The target is the META domain protein from Kingella.

Target sequence: MLTKTMTLFSATLLLAACNSTAQSKPATPAQAAPAVQSAAPASIHQVWHLTELSGFKGDIPANAKMDWTKLPNSYAYMGCNHMNFHAQATSGSLKLGEMTSTIMLCENNQLEDAFTAAMKRVSRYEINGQTLILRGKNGVQIKFAPAQ

Starting minibinder: NSNDIPLDPDIEYEVFIIPADEGPDGEPLEAFDATGMSRREIVELAERLKRENGVDPSQVIVKLHWSN

Structure prediction before any mutation:
Amino acid sequence: MLTKTMTLFSATLLLAACNSTAQSKPATPAQAAPAVQSAAPASIHQVWHLTELSGFKGDIPANAKMDWTKLPNSYAYMGCNHMNFHAQATSGSLKLGEMTSTIMLCENNQLEDAFTAAMKRVSRYEINGQTLILRGKNGVQIKFAPAQ
Amino acid sequence: NSNDIPLDPDIEYEVFIIPADEGPDGEPLEAFDATGMSRREIVELAERLKRENGVDPSQVIVKLHWSN
């Protein structure tokens, strides 16, 4: 009879397992996510980058903009001349005053000319999310995104 | 060249000489009808007015009269 049997008592340490359930403390019962609300529409009083102009198929330069931070004083630059005009934007209605402009010759004035023609036809504005949209007769639209 | 195409004849254009310190809302010193001109013709008019009146280039502006 030469059988050496060592009985190994495995002391199971249970406490570490409890600690590895290392709860991120449920002491954050304020974990209820705050109700997500739709963001308020963007203010009209910002610098607007031109993104779309009805009937215009050419490239829109990255610096094509309309500055409405100082309404009723409005500024626009569509790749050549500096344009200034009054814009009264009230309750979705848009009334434009006379425009004054520098008078320079540039290689391509097509966007500036198209913008000027479209602005004559617009009479309404709206904000859709972050987009400013000017609207007029016969489906005329001018769309802008925030410049920043 | 788009600079030689007449501008929209339904838009009334004027070339103004303005006082140096009043900007475009001031009383013009002189005003010239430019309706139906091309952009090149308007620039040539403006350059002539600058030479004849001895004014700073910033004193010669274009105004357009649109209605919406």
């Amino acid at each position: 009879m030469l059988t050496k049997t060592m009985t190994l008592f495995s002391a199971t340490l249970l406490l570490a397992a409890c600690n590895s359930t290392a709860q991120s403390k449920p002491a954050t019962p304020a974990q209820a996510a705050p109700a997500v609300q739709s963001a308020a529409p963007a203010s009209i009083h910002q610098v607007w980058h031109l993104t779309e102009l009805s009937g215009f198929k050419g490239d829109i330069p990255a610096n094509a903009k309309m500055d409405w931070t100082k309404l009723p004083n409005s500024y626009a630059y569509m790749g050549c001349n500096h344009m200034n005009f009054h814009a009264q934007a009230t309750s979705g209605s848009l009334k434009l005053g006379e425009m004054t402009s520098t008078i320079m010759l540039c290689e391509n004035n097509q966007l500036e000319d198209a913008f000027t023609a479209a602005m004559k036809r617009v009479s309404r504005y709206e904000i859709n999310g972050q987009t400013l949209i000017l609207r007029g007769k016969n489906g005329v639209q001018i769309k802008f995104a925030p410049a920043q | 060249n788009s600079n030689d195409i007449p501008l929209d004849p339904d838009i009334e254009y004027e070339v103004f000489i303005i006082p140096a310190d009043e900007g475009p809302d001031g009383e013009p010193l002189e005003a010239f009808d430019a309706t139906g001109m091309s952009r090149r013709e308007i620039v040539e008019l403006a350059e002539r007015l600058k030479r004849e009146n001895g004014v700073d280039p910033s004193q010669v502006i274009v105004k357009l009269h649109w209605s919406n």

All structures and binding effects described here are computed predictions; none are measurements.

## Mutant 1: N3A/L64R

The binder's Asn3 packs against target Leu105 and hydrogen-bonds to Asn109 and the Cys106 backbone, while its Leu64 pairs backbones with target Met99. The N3A/L64R variant is predicted to bind more weakly than the starting design. No reliable pose emerges to explain why.

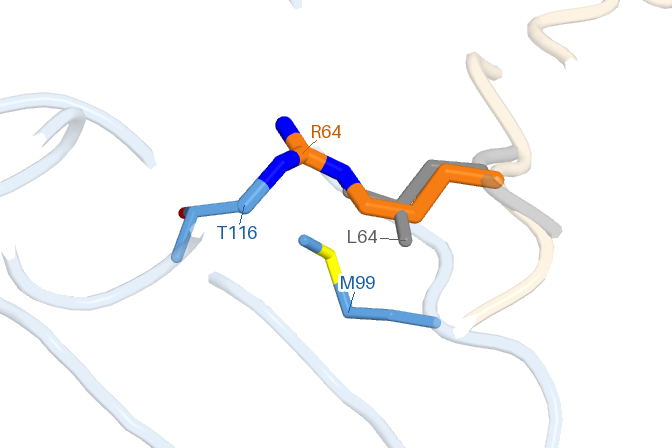
L64R near Met99 and Thr116, with the old side chain gray, the new one orange and target residues blue. Here and below, any dashes link polar atoms that lie close in one sampled model; a bond that most other predictions lack is treated as absent in the text.

## Mutant 2: K63W/S67N

Binder Lys63 lies against target Thr100 and forms a salt bridge with Glu98; Ser67 grazes target Lys120. Basically, K63W/S67N pushes predicted binding nowhere. Trp63 still packs on Glu98, suggesting the salt bridge is dispensable.

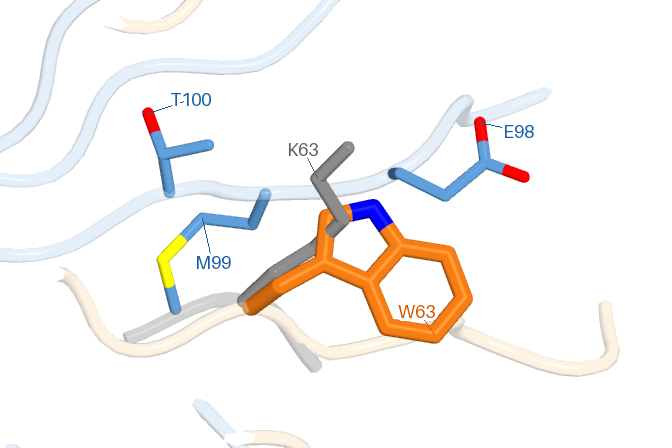
K63W beside target Glu98, Met99 and Thr100.

## Mutant 3: N3A/I5M

Asn3 grips the target's Leu105 loop, while binder Ile5 has no lasting contact. N3A/I5M leaves modelled binding essentially unchanged. Ala3 only brushes Leu105, so Asn3's hydrogen bonds appear optional here.

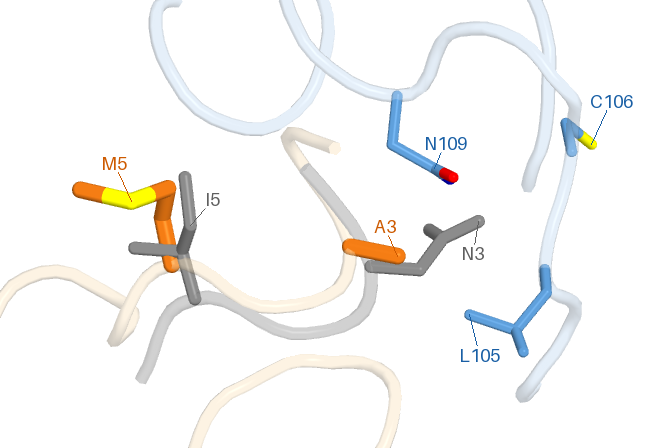
N3A/I5M with target Leu105, Cys106 and Asn109.

## Mutant 4: S38T/L64R

Binder Ser38 makes no steady contact, and Leu64 rests on target Met99. This variant is expected to bind on par with the starting design. Arg64 keeps the backbone pairing and reaches target Glu112 and Thr116, but packing lost elsewhere may offset that.

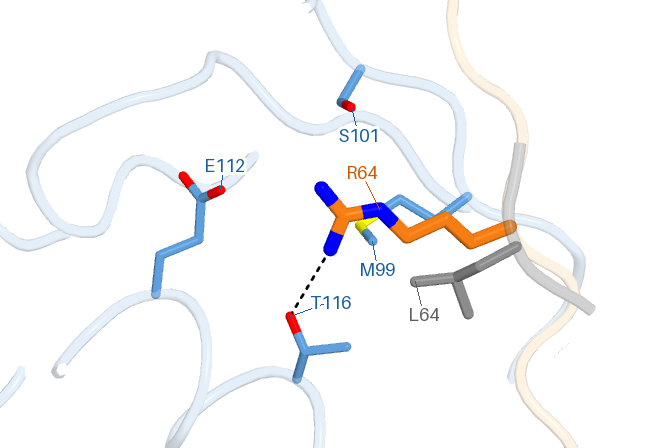
L64R among target Met99, Ser101, Glu112 and Thr116.

## Mutant 5: L7I/R39K

Binder Leu7 skims target Asp113. Arg39, in the binder's helix, packs on target Leu105 and Asn109 and forms salt bridges with Glu112 and Asp113. Predicted binding hardly moves. Lys39 loses the packing but keeps both bridges, so positive charge is probably what this acidic patch needs.

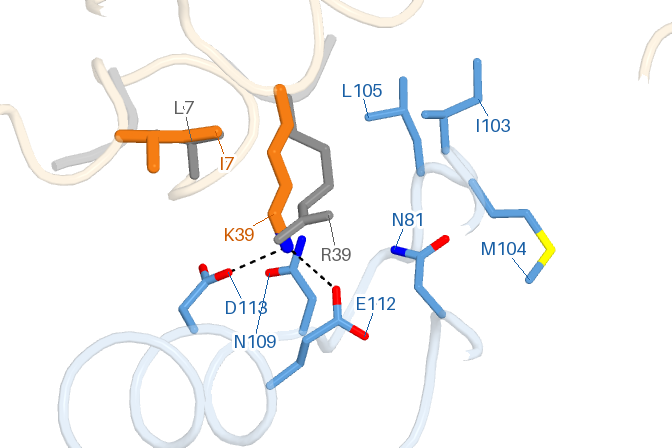
R39K/L7I near target Leu105, Asn109, Glu112 and Asp113.

## Mutant 6: Y13K/K63S

Binder Tyr13 grazes target Thr116, and Lys63 holds Glu98 and Thr100. Y13K/K63S strengthens predicted binding and becomes the working design.

Lys13 has no steady contact and Ser63 only light ones, but the binder shifts. Its Leu64 takes over from Val62 in pairing with target Ser101, and packs on Ile103. This new strand alignment may explain the gain, though neither mutation can be credited alone.

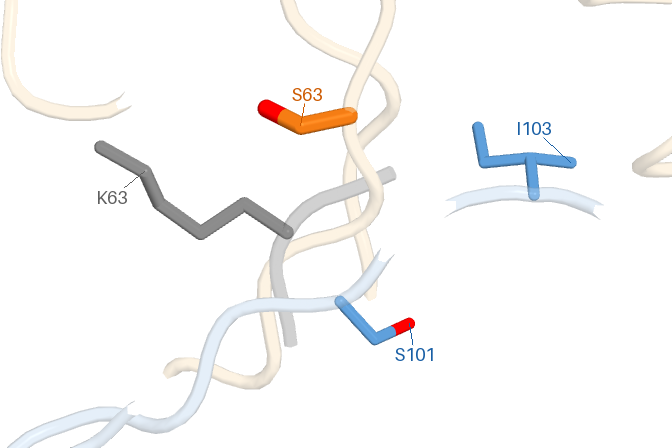
K63S near target Ser101 and Ile103, with the old binder laid onto the new pose.

## Mutant 7: I61T/S63W

Binder Ile61 now lacks steady contact, and Ser63 skims target Ser101 and Ile103. The I61T/S63W variant is predicted to bind more strongly than the working design, and it takes over that role.

Trp63 packs on target Ser101 and Thr102, while Thr61 stays clear. Tryptophan brought no gain in mutant 2, where it faced Glu98, so its broad ring may pay off only after the shift.

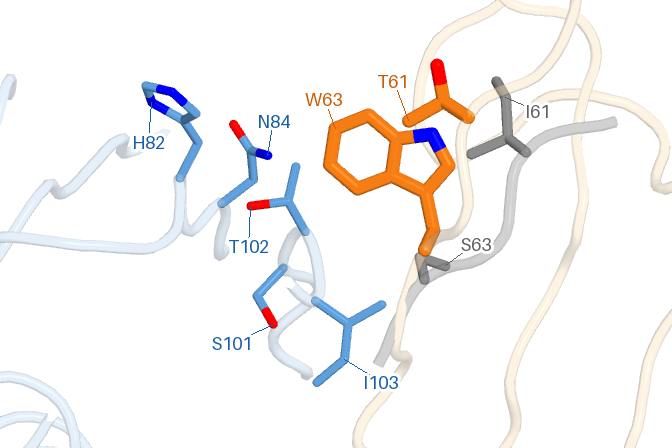
S63W/I61T with target Asn84, Ser101, Thr102 and Ile103.

## Mutant 8: N3Q/L64A

Binder Asn3 contacts target Leu105, Cys106 and Asn109, and Leu64 pairs with Ser101. Basically, N3Q/L64A leaves computed binding where it was. Gln3 reproduces the amide's hydrogen bonds, and Ala64 keeps the backbone pairing and touches Ile103, so a small side chain seems sufficient there.

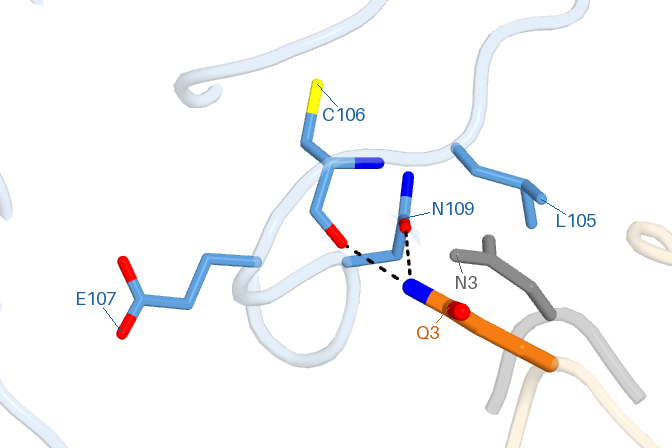
N3Q beside target Leu105, Cys106 and Asn109.

## Mutant 9: E22L/P28A

Glu22 and Pro28 sit in a binder loop, without steady target contact. E22L/P28A strengthens modelled binding and is carried forward as the working design.

Neither new residue engages the target, so any effect is presumably indirect. Elsewhere, binder Val15 and Ala46 gain packing on target Ile103, and Arg40 on Leu105.

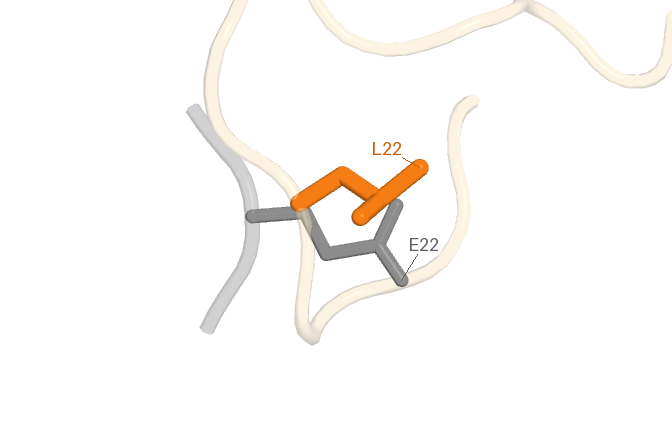
E22L, with no target residue close enough to draw.

## Mutant 10: V62W/W63Q

On the binder's pairing strand, Val62 packs on target Ile103, and Trp63 on Ser101 and Thr102. This variant is expected to bind far more weakly than the working design. Both replacements merely graze the target. Losing the ring at 63 could be responsible, as could awkward bulk at 62.

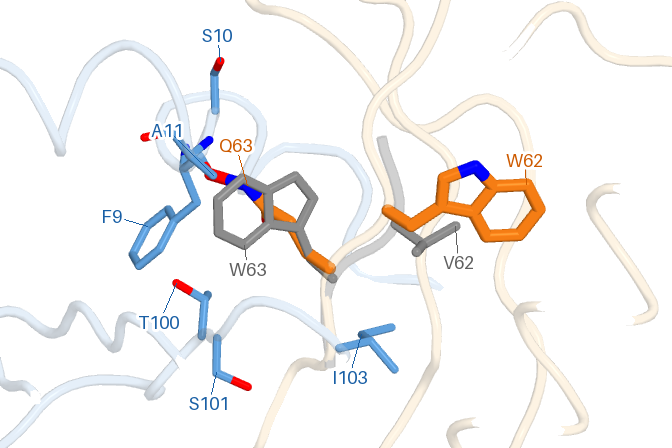
W63Q/V62W near target Thr100, Ser101 and Ile103, with the old binder laid onto the new pose.

## Mutant 11: L7K/D8L

Binder Leu7 now packs on target Asp113, and Asp8 hydrogen-bonds to Thr116. Basically, L7K/D8L pushes predicted binding sharply downward. Both contacts fade, the pose shifts, and binder Asn3 lets go of Leu105 and Cys106. Swapping this loop's greasy and charged positions may unseat it from the target helix.

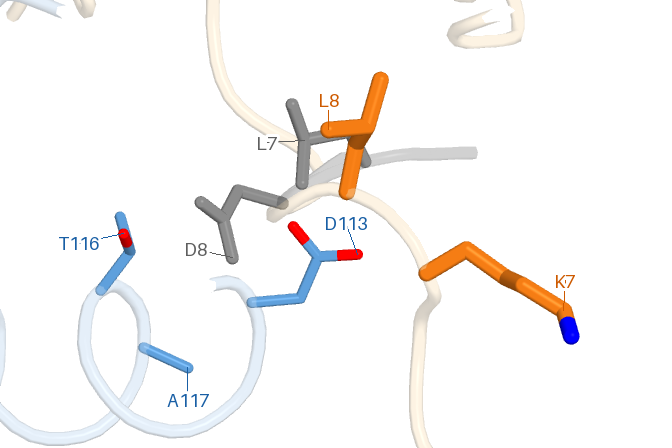
D8L/L7K beside target Asp113, Thr116 and Ala117.

## Mutant 12: N3V/R40W

Binder Asn3 and Arg40 both pack on target Leu105, with Asn3 also hydrogen-bonding nearby. N3V/R40W greatly weakens modelled binding. Val3 keeps only the packing, and Trp40 hardly reaches Leu105. Alanine at 3 was tolerated alongside I5M in the starting design, so Trp40 is a suspect, though the two effects cannot be separated.

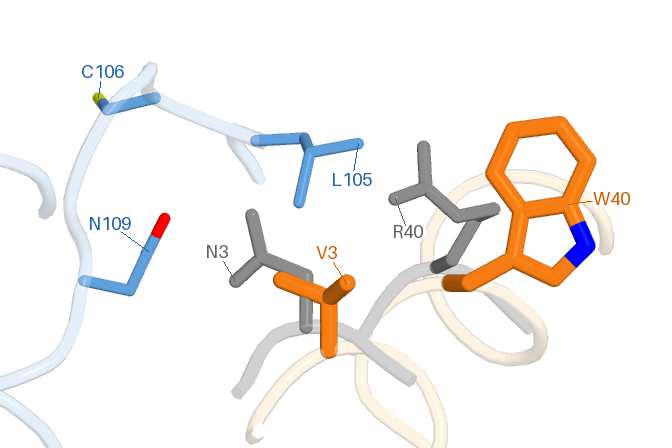
N3V/R40W with target Leu105, Cys106 and Asn109.

## Mutant 13: D8N/S67K

Binder Asp8 bonds to target Thr116, and Ser67 brushes Glu98. The D8N/S67K variant is predicted to match the working design in binding. Asn8 loses the hydrogen bond and Lys67 forms no salt bridge. Asp8's bond therefore looks expendable, and its loss alone is unlikely to explain mutant 11.

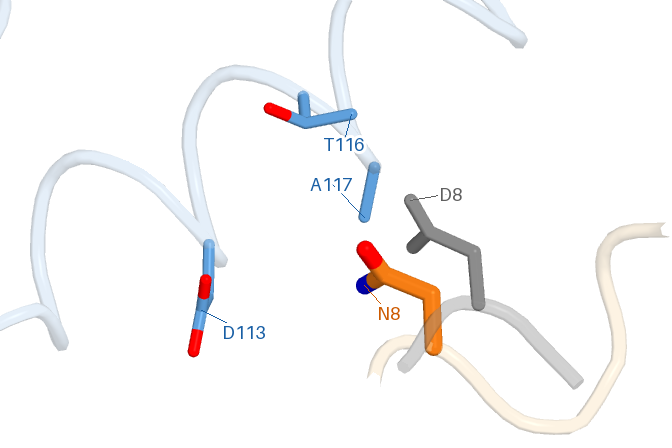
D8N near target Asp113, Thr116 and Ala117.

## Mutant 14: D8N/V62D

Asp8, which bonds to target Thr116, is changed again, along with binder Val62, which packs on Ile103. Predicted binding goes essentially nowhere. Both new residues make only glancing contacts. Val62's packing seems nonessential, which points to Trp62's bulk or the loss of Trp63 in mutant 10.

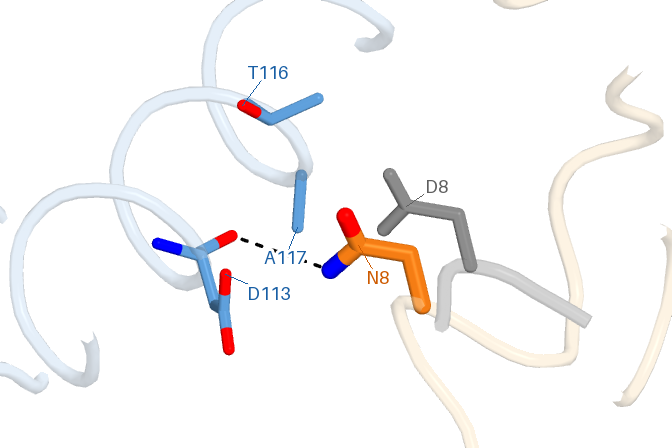
D8N alongside target Asp113, Thr116 and Ala117.

## Mutant 15: L64F/S67D

Binder Leu64 pairs with target Ser101 and packs on Ile103; Ser67 skims Glu98. L64F/S67D markedly weakens computed binding. Phe64 retains both contacts and Asp67 gains a backbone hydrogen bond with target Lys120, although binder Trp66 leaves Ser101. The contacts explain little, but crowding at 64 or repulsion between Asp67 and Glu98 is possible.

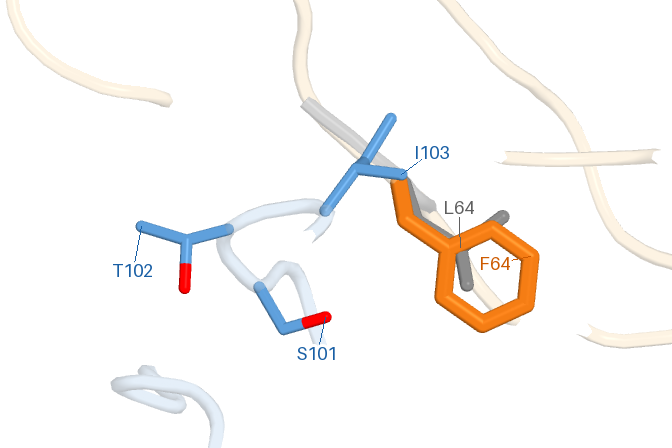
L64F beside target Ser101, Thr102 and Ile103.

## Mutant 16: N3A/L64R

This pair returns on the working design, where Asn3 holds the target's Leu105 loop and Leu64 contacts Ser101 and Ile103. The variant is expected to bind far more weakly.

Ala3 loses its hydrogen bonds, and the strand slips back to its original alignment, with Arg64 opposite target Met99. Binder Val15, Ala46 and Arg40 lose their packing on Ile103 and Leu105. Each mutation was tolerated with another partner in the starting design, so the cost may come from combining them or from undoing the shift.

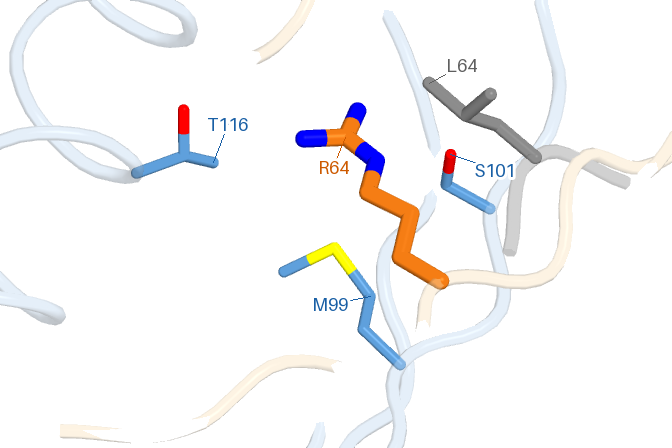
L64R near target Met99, Ser101 and Thr116, with the old binder laid onto the new pose.

## Mutant 17: I11Y/W63K

Binder Ile11 grazes target Lys120, and Trp63 covers Ser101 and Thr102. Basically, I11Y/W63K pushes predicted binding steeply downward. Tyr11 packs on Lys120 and bonds to the Thr116 backbone, while Lys63 returns to Glu98 and Thr100. The restored salt bridge seems a poor substitute for the ring, though Tyr11 may share the blame.

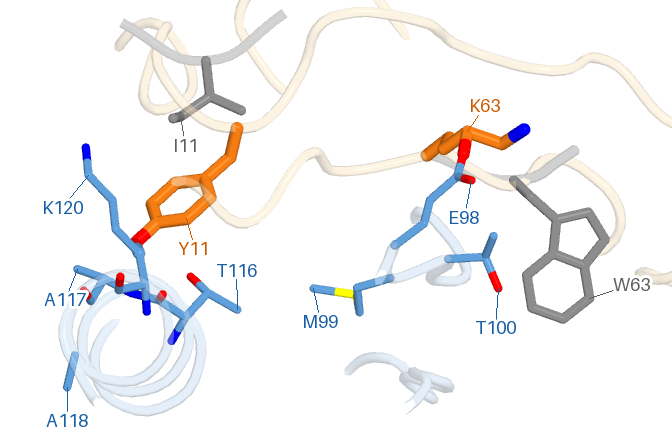
W63K/I11Y near target Glu98, Thr100, Thr116 and Lys120, with the old binder laid onto the new pose.

## What the target wants

The best design overall is mutant 9, which carries Y13K/E22L/P28A/I61T/K63W. It is predicted to bind far better than the starting design, with a confidently modelled interface.

Final sequence: NSNDIPLDPDIEKEVFIIPADLGPDGEALEAFDATGMSRREIVELAERLKRENGVDPSQVTVWLHWSN

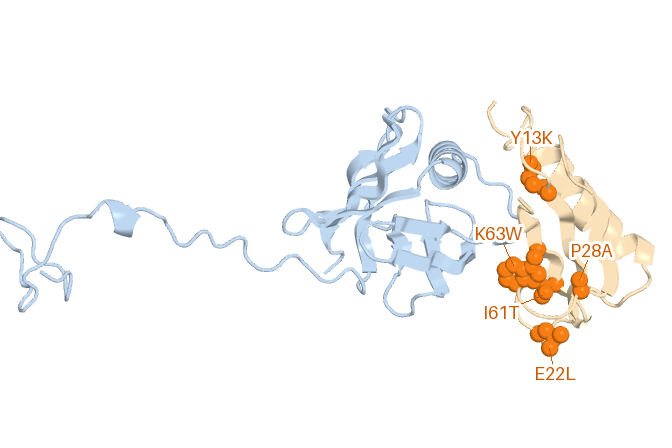
The final complex, with the target pale blue, the binder pale orange and side chains that differ from the start as orange spheres.

The predictions favor a binder strand paired along the target's, with position 64 bonded to Ser101 and 66 to Met99. Tryptophan suits both 63, over Ser101 and Thr102, and 66, against Met99, Thr116 and Lys120. Leucine or alanine fits at 64, and His65 bonds to target Glu98.

They also favor covering the target's hydrophobic loop residues: Ile103 with binder Val15, Ile42, Val43 and Ala46, and Leu105 with Val43, Arg40 and an amide at 3. A positive side chain at 39 complements target Glu112 and Asp113, with binder Leu7 packing alongside.

The changes to avoid, all seen only in pairs, are replacing Trp63 with glutamine or lysine, adding bulk at 40, 62 or 64, and putting lysine at 7 with leucine at 8. Extra polar contacts count for little in these models if the strand alignment or the surrounding packing is lost.